The starting design was an antibody Fv directed at a penicillin-binding C-terminal domain-containing protein from Nitrospirota, possibly a single domain of it. All complexes described here were modelled, and every binding outcome is a prediction drawn from those models.

Target sequence: MKKLFLTLTIILSMTGTVFAGPERVTLITEDEGAMKDAPPGLYDVGRVLNTGPEIKIISPEIADEYHPPVDINIVFEPTDDAKVDMSKFKVEYIKIMSLDITDRFLQYTTKDGIRIKNADFPRGKHKLKVTIGDDHGGITEEIFTVKLL

Starting design: VH: EVQLLESGGGVVQPGGSLRLSCAASGFNVDDDEMNWVRQAPGRGLEWVSAIYRYYGVLYYADSVKGRFTISRDNSKNTLYLQMNSLRAEDTAVYYCAKQDDDDDSDVYLDMLDYWGQGTLVTVSS VL: DIVMTQSPLSLPVTPGEPASISCRSSQSLETPFGFNFLDWYLQKPGQSPQLLIYLASNRASGVPDRFSGSGSGTDFTLKISRVEAEDVGVYYCMQNLYVKATFGQGTRLEIK

The two are predicted to dock like this:
Amino acid sequence: MKKLFLTLTIILSMTGTVFAGPERVTLITEDEGAMKDAPPGLYDVGRVLNTGPEIKIISPEIADEYHPPVDINIVFEPTDDAKVDMSKFKVEYIKIMSLDITDRFLQYTTKDGIRIKNADFPRGKHKLKVTIGDDHGGITEEIFTVKLL
Amino acid sequence: EVQLLESGGGVVQPGGSLRLSCAASGFNVDDDEMNWVRQAPGRGLEWVSAIYRYYGVLYYADSVKGRFTISRDNSKNTLYLQMNSLRAEDTAVYYCAKQDDDDDSDVYLDMLDYWGQGTLVTVSS
Amino acid sequence: DIVMTQSPLSLPVTPGEPASISCRSSQSLETPFGFNFLDWYLQKPGQSPQLLIYLASNRASGVPDRFSGSGSGTDFTLKISRVEAEDVGVYYCMQNLYVKATFGQGTRLEIK
């Protein structure tokens, strides 16, 4: 069986864009988005100081509301002499039952960050927790929220 | 005191349309999740539609998607269900129901504690 | 979709005796922190449904303590320690994990 590969590169920034192609990237299904939201603080075990790479959310901006699809640009910046350890990369969709959706992000993620063109989400408010580490045992977790109209 | 009062039920031919209303008092319809639940004669409860609390996202049962539209009018504090292309299997008592929200809990309570009296929709020739 | 299955569907009970209703879900309703998103409703003859139990085991306001809920994951039970005449009606379990809720078929409790 022959796979058809259609590749379209869209370069959006000076910081190095990973090509995502022309088709929409489904990150959250309609059924998953219909799960009830977690109560405030239910999955937020907030004792941990972030000791790993800095996670910078370039797009989408937290205050903005979007229509799907949206572009995602998240940067990993290691501290000092540390190097990003991709074996500690994790993405969780935060609902009343959290889902590990790391596999949906892997092909768009490098040690420099996450870059997705045309990410598709159902309408609503979506929280994702991004985890990354370094080779010095540091771990960083950040909440990434996207609001779709 | 929370109160819900349905109206707009009646007899309609297959393929027809009806609009159900749920007049609310004691709370604002735009602050909470609002639901329609139906019960065919002699049958169990079936969830139909909801307006979810965040951004007013609309949800529908597969059996009604594309034919029914849930909406609300904040100025009248009223929830609506516009029912088009009605079928015999849509014959039921239709209830509106609201989520009870306990105001001091870390646990988010999404249960249907307040129900209206229901309004009967009959779809027959 | 989460399918909810109740048993029995008909439950004749002698007044003063206990009653028990089972509800099974097609997938787990339990969160990692041990909350189970399963509610119980009673519909008395000629009335709208009323909430009895939320989060599997918590009695709603005004519900007598002869009603209790238990279970976790996929298996849940509603118990009435001593059935009274006003307990007659149809009992429904409902999953509350998704906005698209689903109900069990109902259990009709009758005095016999």
């Amino acid at each position: 069986m022959k796979k058809l590969f259609l590749t379209l590169t869209i370069i959006l920034s000076m910081t190095g864009t990973v090509f995502a192609g022309p088709e929409r990237v489904t990150l959250i299904t309609e059924d998953e988005g219909a799960m009830k939201d977690a109560p405030p603080g239910l999955y937020d075990v907030g004792r941990v100081l972030n000791t790993g790479p800095e996670i910078k959310i370039i797009s989408p901006e937290i205050a903005d509301e979007y229509h799907p699809p949206v572009d995602i640009n998240i940067v990993f910046e290691p501290t000092d002499d540390a190097k990003v350890d991709m074996s500690k990369f994790k993405v969780e969709y935060i609902k009343i039952m959290s889902l590990d959706i790391t596999d949906r992000f892997l092909q768009y993620t490098t040690k420099d960050g996450i870059r997705i063109k045309n990410a598709d989400f159902p309408r609503g408010k979506h929280k994702l927790k991004v985890t990354i580490g370094d080779d010095h045992g540091g771990i960083t977790e950040e909440i990434f929220t996207v609001k779709l109209l | 005191e929370v109160q819900l009062l349905e109206s707009g039920g009646g007899v309609v031919q297959p393929g027809g349309s009806l609009r159900l209303s749920c007049a609310a008092s004691g709370f604002n319809v735009d602050d909470d999740e609002m639901n329609w639940v139906r019960q065919a004669p002699g049958r169990g409860l079936e969830w139909v539609s909801a307006i979810y609390r965040y951004y007013g996202v609309l949800y529908y049962a597969d059996s009604v998607k594309g034919r029914f539209t849930i909406s609300r009018d904040n100025s009248k504090n009223t929830l609506y269900l516009q029912m088009n292309s009605l079928r015999a299997e849509d014959t039921a008592v239709y209830y509106c129901a609201k989520q009870d929200d306990d105001d001091d809990s870390d646990v988010y309570l999404d249960m249907l504690d307040y129900w209206g009296q229901g309004t009967l929709v009959t779809v027959s020739s | 979709d989460i399918v909810m299955t109740q048993s029995p569907l008909s439950l004749p009970v002698t007044p003063g005796e206990p009653a028990s209703i089972s509800c099974r879900s097609s997938q787990s309703l339990e969160t990692p922190f041990g909350f189970n998103f399963l509610d119980w409703y009673l519909q008395k003859p000629g009335q709208s449904p009323q909430l009895l139990i939320y989060l599997a085991s918590n009695r709603a306001s005004g519900v007598p303590d002869r009603f209790s809920g238990s279970g976790s994951g996929t298996d849940f039970t509603l118990k009435i320690s001593r059935v009274e005449a006003e307990d007659v009606g149809v009992y429904y379990c409902m999953q509350n994990l998704y906005v698209k809720a689903t109900f069990g078929q109902g259990t009709r409790l009758e005095i016999k």

Residues are numbered sequentially along each chain, not by an antibody scheme. Both chains met the target around its loop residues Lys36 and Asp37. Heavy-chain Glu33 and Asp110 formed salt bridges with Lys36, and heavy-chain Tyr52 hydrogen-bonded to Asp37. Light-chain Asn96 also hydrogen-bonded to Lys36, while light-chain Leu97 and Val99 paired their backbones with those of target Lys36 and Ala34. The light chain's first binding loop, CDR-L1, lay against target Leu42, Tyr43, Ile96 and Met97.

Each step changed the parent sequence, meaning the best design up to that point, and only changes that ranked higher were carried forward.

## Step 1: CDR-H3 and CDR-L3

Changing heavy-chain aspartate 106 to serine and light-chain leucine 97 to serine lowered predicted affinity. Asp106 had no stable contact, whereas Leu97 rested against target Met97 besides making its backbone bond. Serine would offer little of that nonpolar surface, but the variant could not be placed reliably, so the cause remained uncertain.

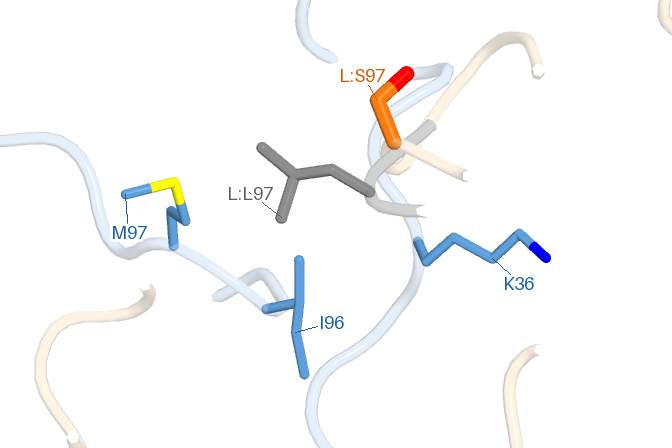
Light-chain leucine 97 to serine, overlaid on the parent's pose near target Lys36, Ile96 and Met97, with the old side chain gray, the new one orange and target residues blue. The close-ups each come from a single predicted structure, whose polar contacts are dashed; only those that persist from model to model count as bonds in the text.

## Step 2: CDR-H2

With heavy-chain tyrosine 52 changed to proline, the design ranked lower. The tyrosine had lain against target Asp37 and hydrogen-bonded to its side chain and backbone. No dependable binding geometry emerged, plausibly because proline cannot donate those bonds and also restricts the loop's shape.

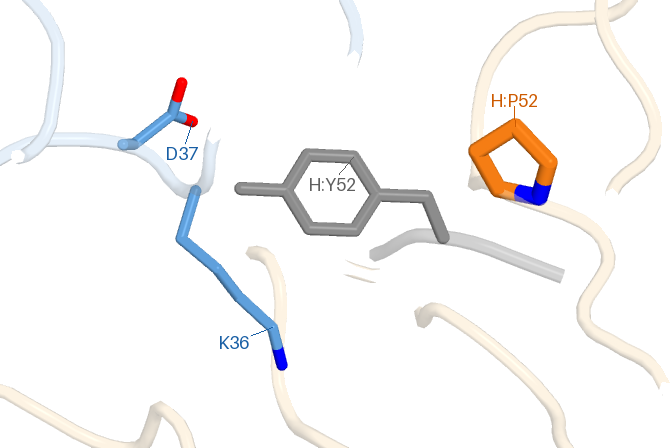
Heavy-chain tyrosine 52 to proline, beside target Lys36 and Asp37.

## Step 3: CDR-H3

Heavy-chain aspartate 103 to isoleucine and aspartate 106 to glutamate raised computed binding, and both entered the parent sequence. Neither aspartate had held a steady contact. Ile103 only grazed target Pro40, and Glu106 remained without a partner. Less charge beside a nonpolar proline may have helped, but the contacts did not really explain the gain.

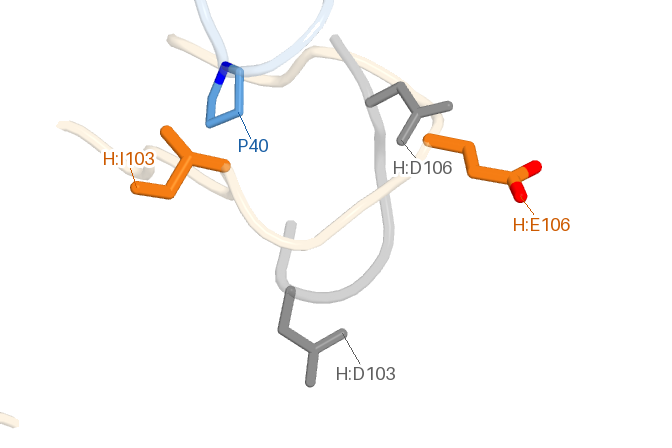
Heavy-chain aspartate 103 to isoleucine and aspartate 106 to glutamate, with target Pro40 and the old binder overlaid on the new pose.

## Step 4: CDR-H3 and CDR-L1

When heavy-chain glutamine 99 to aspartate was paired with light-chain threonine 31 to alanine, predicted affinity fell. Gln99 had brushed target Lys36, and Thr31 had leaned on target Ile96. Another acid near a lysine might look attractive, but the variant's placement was uncertain and neither change could be singled out.

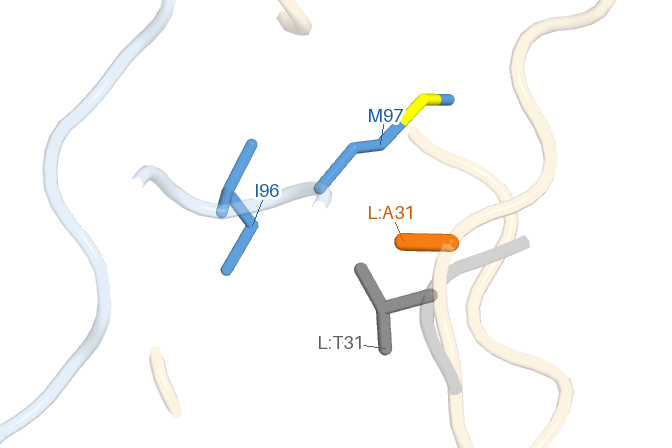
Light-chain threonine 31 to alanine, near target Ile96 and Met97.

## Step 5: CDR-H2 and CDR-H3

Heavy-chain tyrosine 52 to asparagine, together with heavy-chain aspartate 110 to valine, ranked lower. The old residues had supplied hydrogen bonds to target Asp37 and a salt bridge to target Lys36, respectively. The new complex was too uncertain to read, though asparagine probably lacked tyrosine's reach and valine cannot pair with a charge.

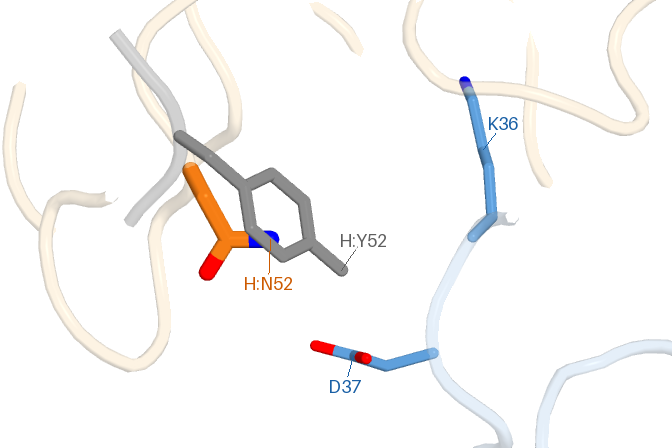
Heavy-chain tyrosine 52 to asparagine, with target Lys36 and Asp37.

## Step 6: CDR-L1

Light-chain glutamate 30 to leucine and proline 32 to aspartate sent computed binding up, giving a new parent sequence. Position 30 stayed at the fringe of target Met97. Pro32 had rested on target Tyr43, whereas Asp32 made a backbone-to-backbone hydrogen bond with target Ile96, lay against Met97 and hydrogen-bonded to the backbone of Ser98. Neighbouring light-chain Phe33 also gained contact with target Ala38, Pro39 and Ile96.

Replacing proline frees a backbone NH, and aspartate's short side chain readily accepts bonds from nearby backbone. Position 32 was therefore the likelier source of the gain, although it was not changed alone.

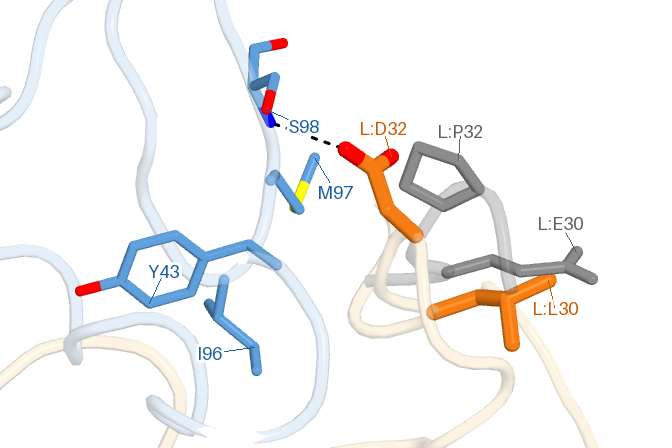
Light-chain proline 32 to aspartate and glutamate 30 to leucine, with target Tyr43, Ile96, Met97 and Ser98.

## Step 7: CDR-H1

After heavy-chain aspartate 32 to tyrosine and glutamate 33 to isoleucine, predicted affinity fell sharply. Position 32 had no lasting contact either way, and Ile33 lost the glutamate's slight contact with target Lys36. Heavy-chain Tyr52 also lost its hydrogen bond to target Asp37. Removing an acid near the lysine may have unsettled this region, and a new salt bridge from heavy-chain Lys65 to target Glu30 did not compensate.

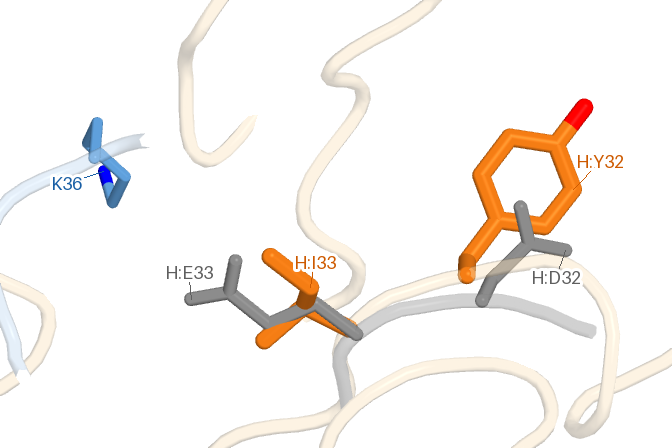
Heavy-chain glutamate 33 to isoleucine and aspartate 32 to tyrosine, with target Lys36.

## Step 8: CDR-H2 and CDR-L1

The combination of heavy-chain tyrosine 52 to tryptophan and light-chain phenylalanine 37 to tyrosine ranked far lower. Trp52 pressed against target Lys36 and gave up the tyrosine's hydrogen bond to Asp37, while light-chain Tyr37 kept the contact with target Ile96. The lost bond, the bulkier ring or a hydroxyl beside a nonpolar residue could each have contributed.

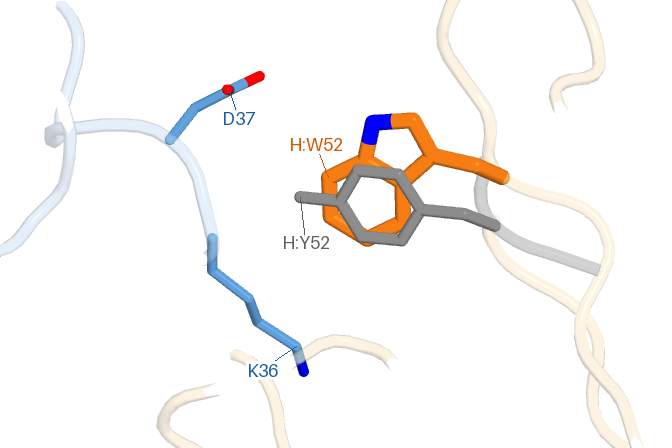
Heavy-chain tyrosine 52 to tryptophan, next to target Lys36 and Asp37.

## Step 9: CDR-L1 and CDR-L3

Light-chain aspartate 32 to glutamate and valine 99 to leucine drove computed binding steeply down. Asp32 had been bonded along target Ile96 to Ser98, and Val99 had paired with the backbone of target Ala34 while touching Lys36. Each change kept the chemistry but added a carbon, suggesting a tight fit at one or both sites. No trustworthy placement was available to confirm this.

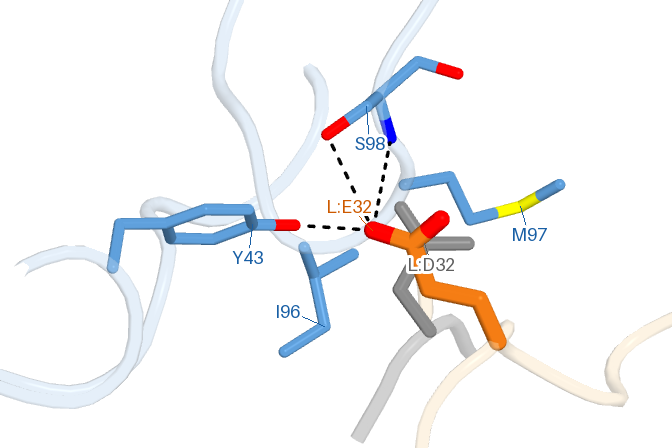
Light-chain aspartate 32 to glutamate, among target Tyr43, Ile96, Met97 and Ser98.

## Step 10: CDR-H3 and CDR-L1

With heavy-chain aspartate 104 to glutamate and light-chain phenylalanine 33 to methionine, predicted affinity fell. Position 104 lost only a faint contact with target Pro40. Met33 still reached target Pro39 and Leu42 but not Ala38 or Ile96, and light-chain Asp32 lost its backbone bond to Ile96. A flat ring probably covered this nonpolar patch better than a flexible chain.

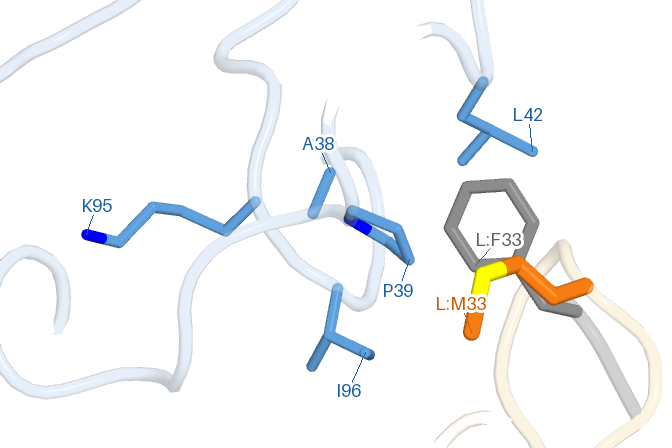
Light-chain phenylalanine 33 to methionine, with target Ala38, Pro39, Leu42 and Ile96.

## Step 11: CDR-H1

Heavy-chain glutamate 33 to isoleucine, this time alone, ranked lower. The marginal contact with target Lys36 disappeared again, as did the bond from heavy-chain Tyr52 to target Asp37, and contacts gained elsewhere did not make up for them. The drop was smaller than in step 7, on the same parent sequence, so heavy-chain Tyr32 had probably added a penalty there.

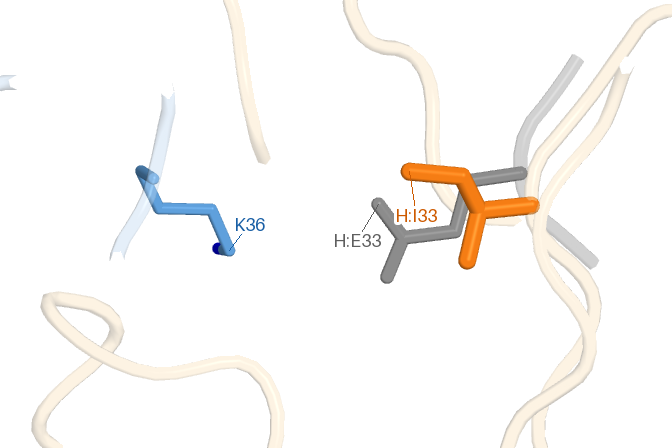
Heavy-chain glutamate 33 to isoleucine, near target Lys36.

## Step 12: CDR-H2 and CDR-L1

With heavy-chain tyrosine 54 to glutamate and light-chain threonine 31 to alanine, predicted affinity rose, and both joined the parent sequence. Tyr54 had rested on target Asp37, whereas Glu54 made no persistent contact. Asp37 instead gained a salt bridge with heavy-chain Arg53 and exchanged its hydrogen bond with heavy-chain Tyr52 for one with Tyr55. Ala31 kept the threonine's contact with target Ile96 but not with Met97.

Removing the ring may have given Arg53 access to Asp37. The alanine had also appeared in the lower-ranked pair of step 4, and its own effect remained unknown.

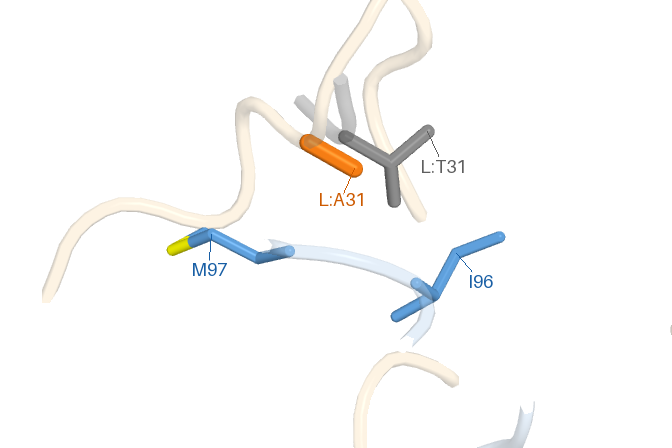
Light-chain threonine 31 to alanine, beside target Ile96 and Met97.

## Step 13: CDR-H1

Heavy-chain glutamate 33 to isoleucine was repeated on the new parent sequence, and computed binding went down. Here Glu33 had formed a full salt bridge with target Lys36, which isoleucine could not replace. Heavy-chain Tyr52 also lost its hold on target Lys36 and Asp37, suggesting that the acid helped keep this loop seated.

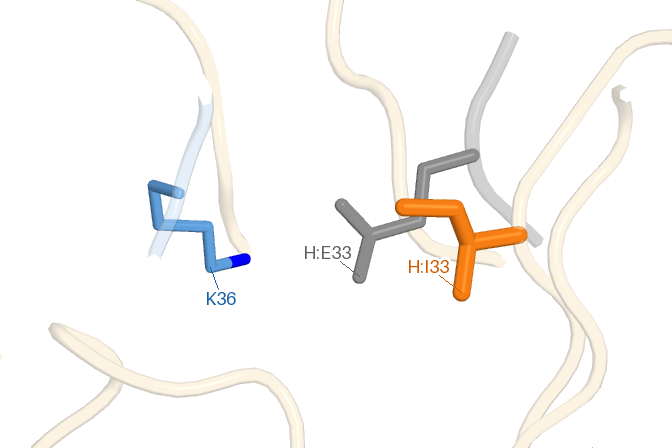
Heavy-chain glutamate 33 to isoleucine, shown with target Lys36.

## Step 14: CDR-H2 and CDR-L1

Heavy-chain tyrosine 55 to lysine with light-chain aspartate 32 to glutamate ranked much lower. Tyr55 had hydrogen-bonded to target Asp37 and lain against Lys125, where a lysine could meet repulsion. Asp32 had bonded to target Tyr43, Ile96 and Ser98. The variant found no convincing position, as in step 9, which cast further suspicion on the longer acid without isolating it.

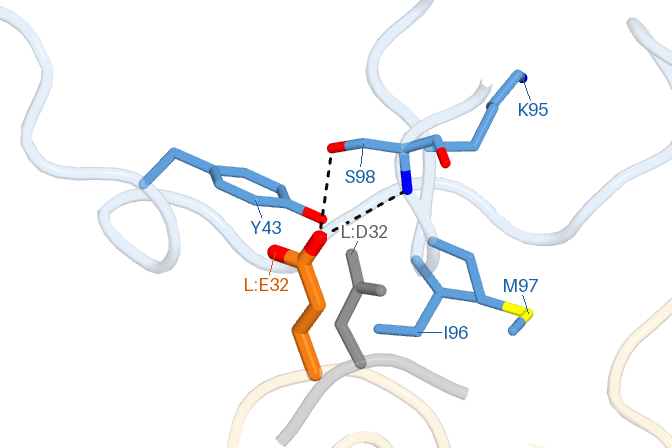
Light-chain aspartate 32 to glutamate, with target Tyr43 and Lys95 through Ser98.

## Step 15: CDR-H2 and CDR-L3

Changing heavy-chain tyrosine 52 to histidine and light-chain asparagine 96 to glutamine made predicted affinity fall. His52 only skimmed target Asp37, without the tyrosine's bond to its backbone, and Gln96 lost the hydrogen bond to target Lys36. Asp37 also lost its bonds to heavy-chain Arg53 and Tyr55 and sat near the like-charged heavy-chain Glu54. Being polar was apparently not enough without the matching length and shape.

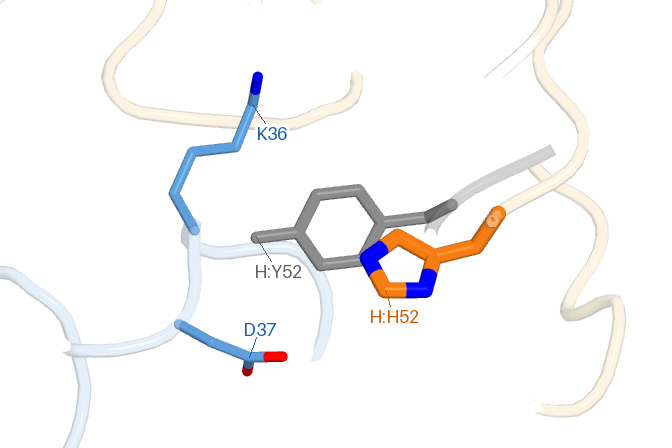
Heavy-chain tyrosine 52 to histidine, near target Lys36 and Asp37.

## Step 16: CDR-L1

Light-chain phenylalanine 37 to leucine raised computed binding and was kept. Both side chains touched target Ile96. Elsewhere, light-chain Phe35 gained contact with target Leu42, light-chain Val99 with target Lys36, and light-chain Leu97 traded target Ile96 for Met35. The smaller, still nonpolar leucine may have let the surrounding loops settle closer.

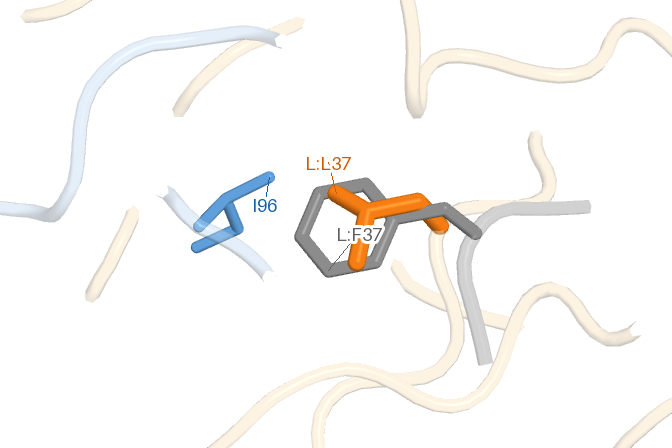
Light-chain phenylalanine 37 to leucine, beside target Ile96.

## The final design

The design from step 16 was the best overall, ranking far higher than the start with a confidently predicted interface. It carried heavy-chain Glu54, Ile103 and Glu106, and light-chain Leu30, Ala31, Asp32 and Leu37.

Final design: VH: EVQLLESGGGVVQPGGSLRLSCAASGFNVDDDEMNWVRQAPGRGLEWVSAIYREYGVLYYADSVKGRFTISRDNSKNTLYLQMNSLRAEDTAVYYCAKQDDDIDSEVYLDMLDYWGQGTLVTVSS VL: DIVMTQSPLSLPVTPGEPASISCRSSQSLLADFGFNLLDWYLQKPGQSPQLLIYLASNRASGVPDRFSGSGSGTDFTLKISRVEAEDVGVYYCMQNLYVKATFGQGTRLEIK

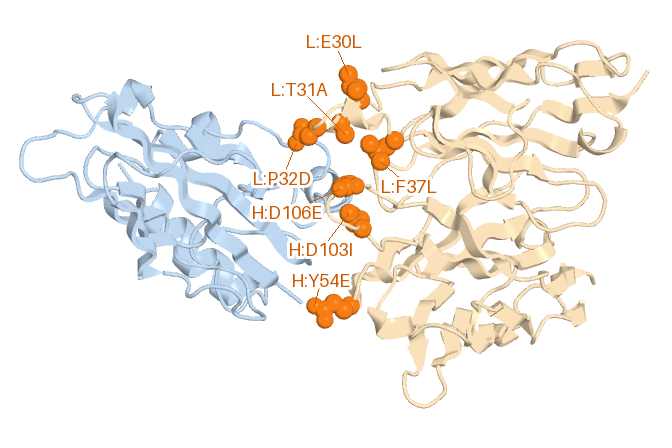
The whole final complex, with the target pale blue, the binder pale orange and side chains that differ from the start as orange spheres.

## What the predictions favored

The predictions favored acids and hydrogen-bond partners around target Lys36: heavy-chain Glu33 and Asp110 and light-chain Asn96, backed by backbone pairing from light-chain Leu97 and Val99. Of these, Glu33 had the clearest support because it was changed alone. At target Asp37 they favored heavy-chain Tyr52, with heavy-chain Arg53 free to form a salt bridge.

Along target Ile96 to Ser98, the preferred residue was a short aspartate at light-chain 32. The adjoining nonpolar surface suited an aromatic ring at light-chain 33 and leucine at light-chain 37, the only gain traced to a single change.

The predictions argued most directly against isoleucine at heavy-chain 33 and proline at heavy-chain 52. On the weaker evidence of paired changes, they also disfavored asparagine, histidine or tryptophan at heavy-chain 52, a lysine facing target Lys125, and lengthening the side chains at light-chain 32, 96 or 99, even by one carbon.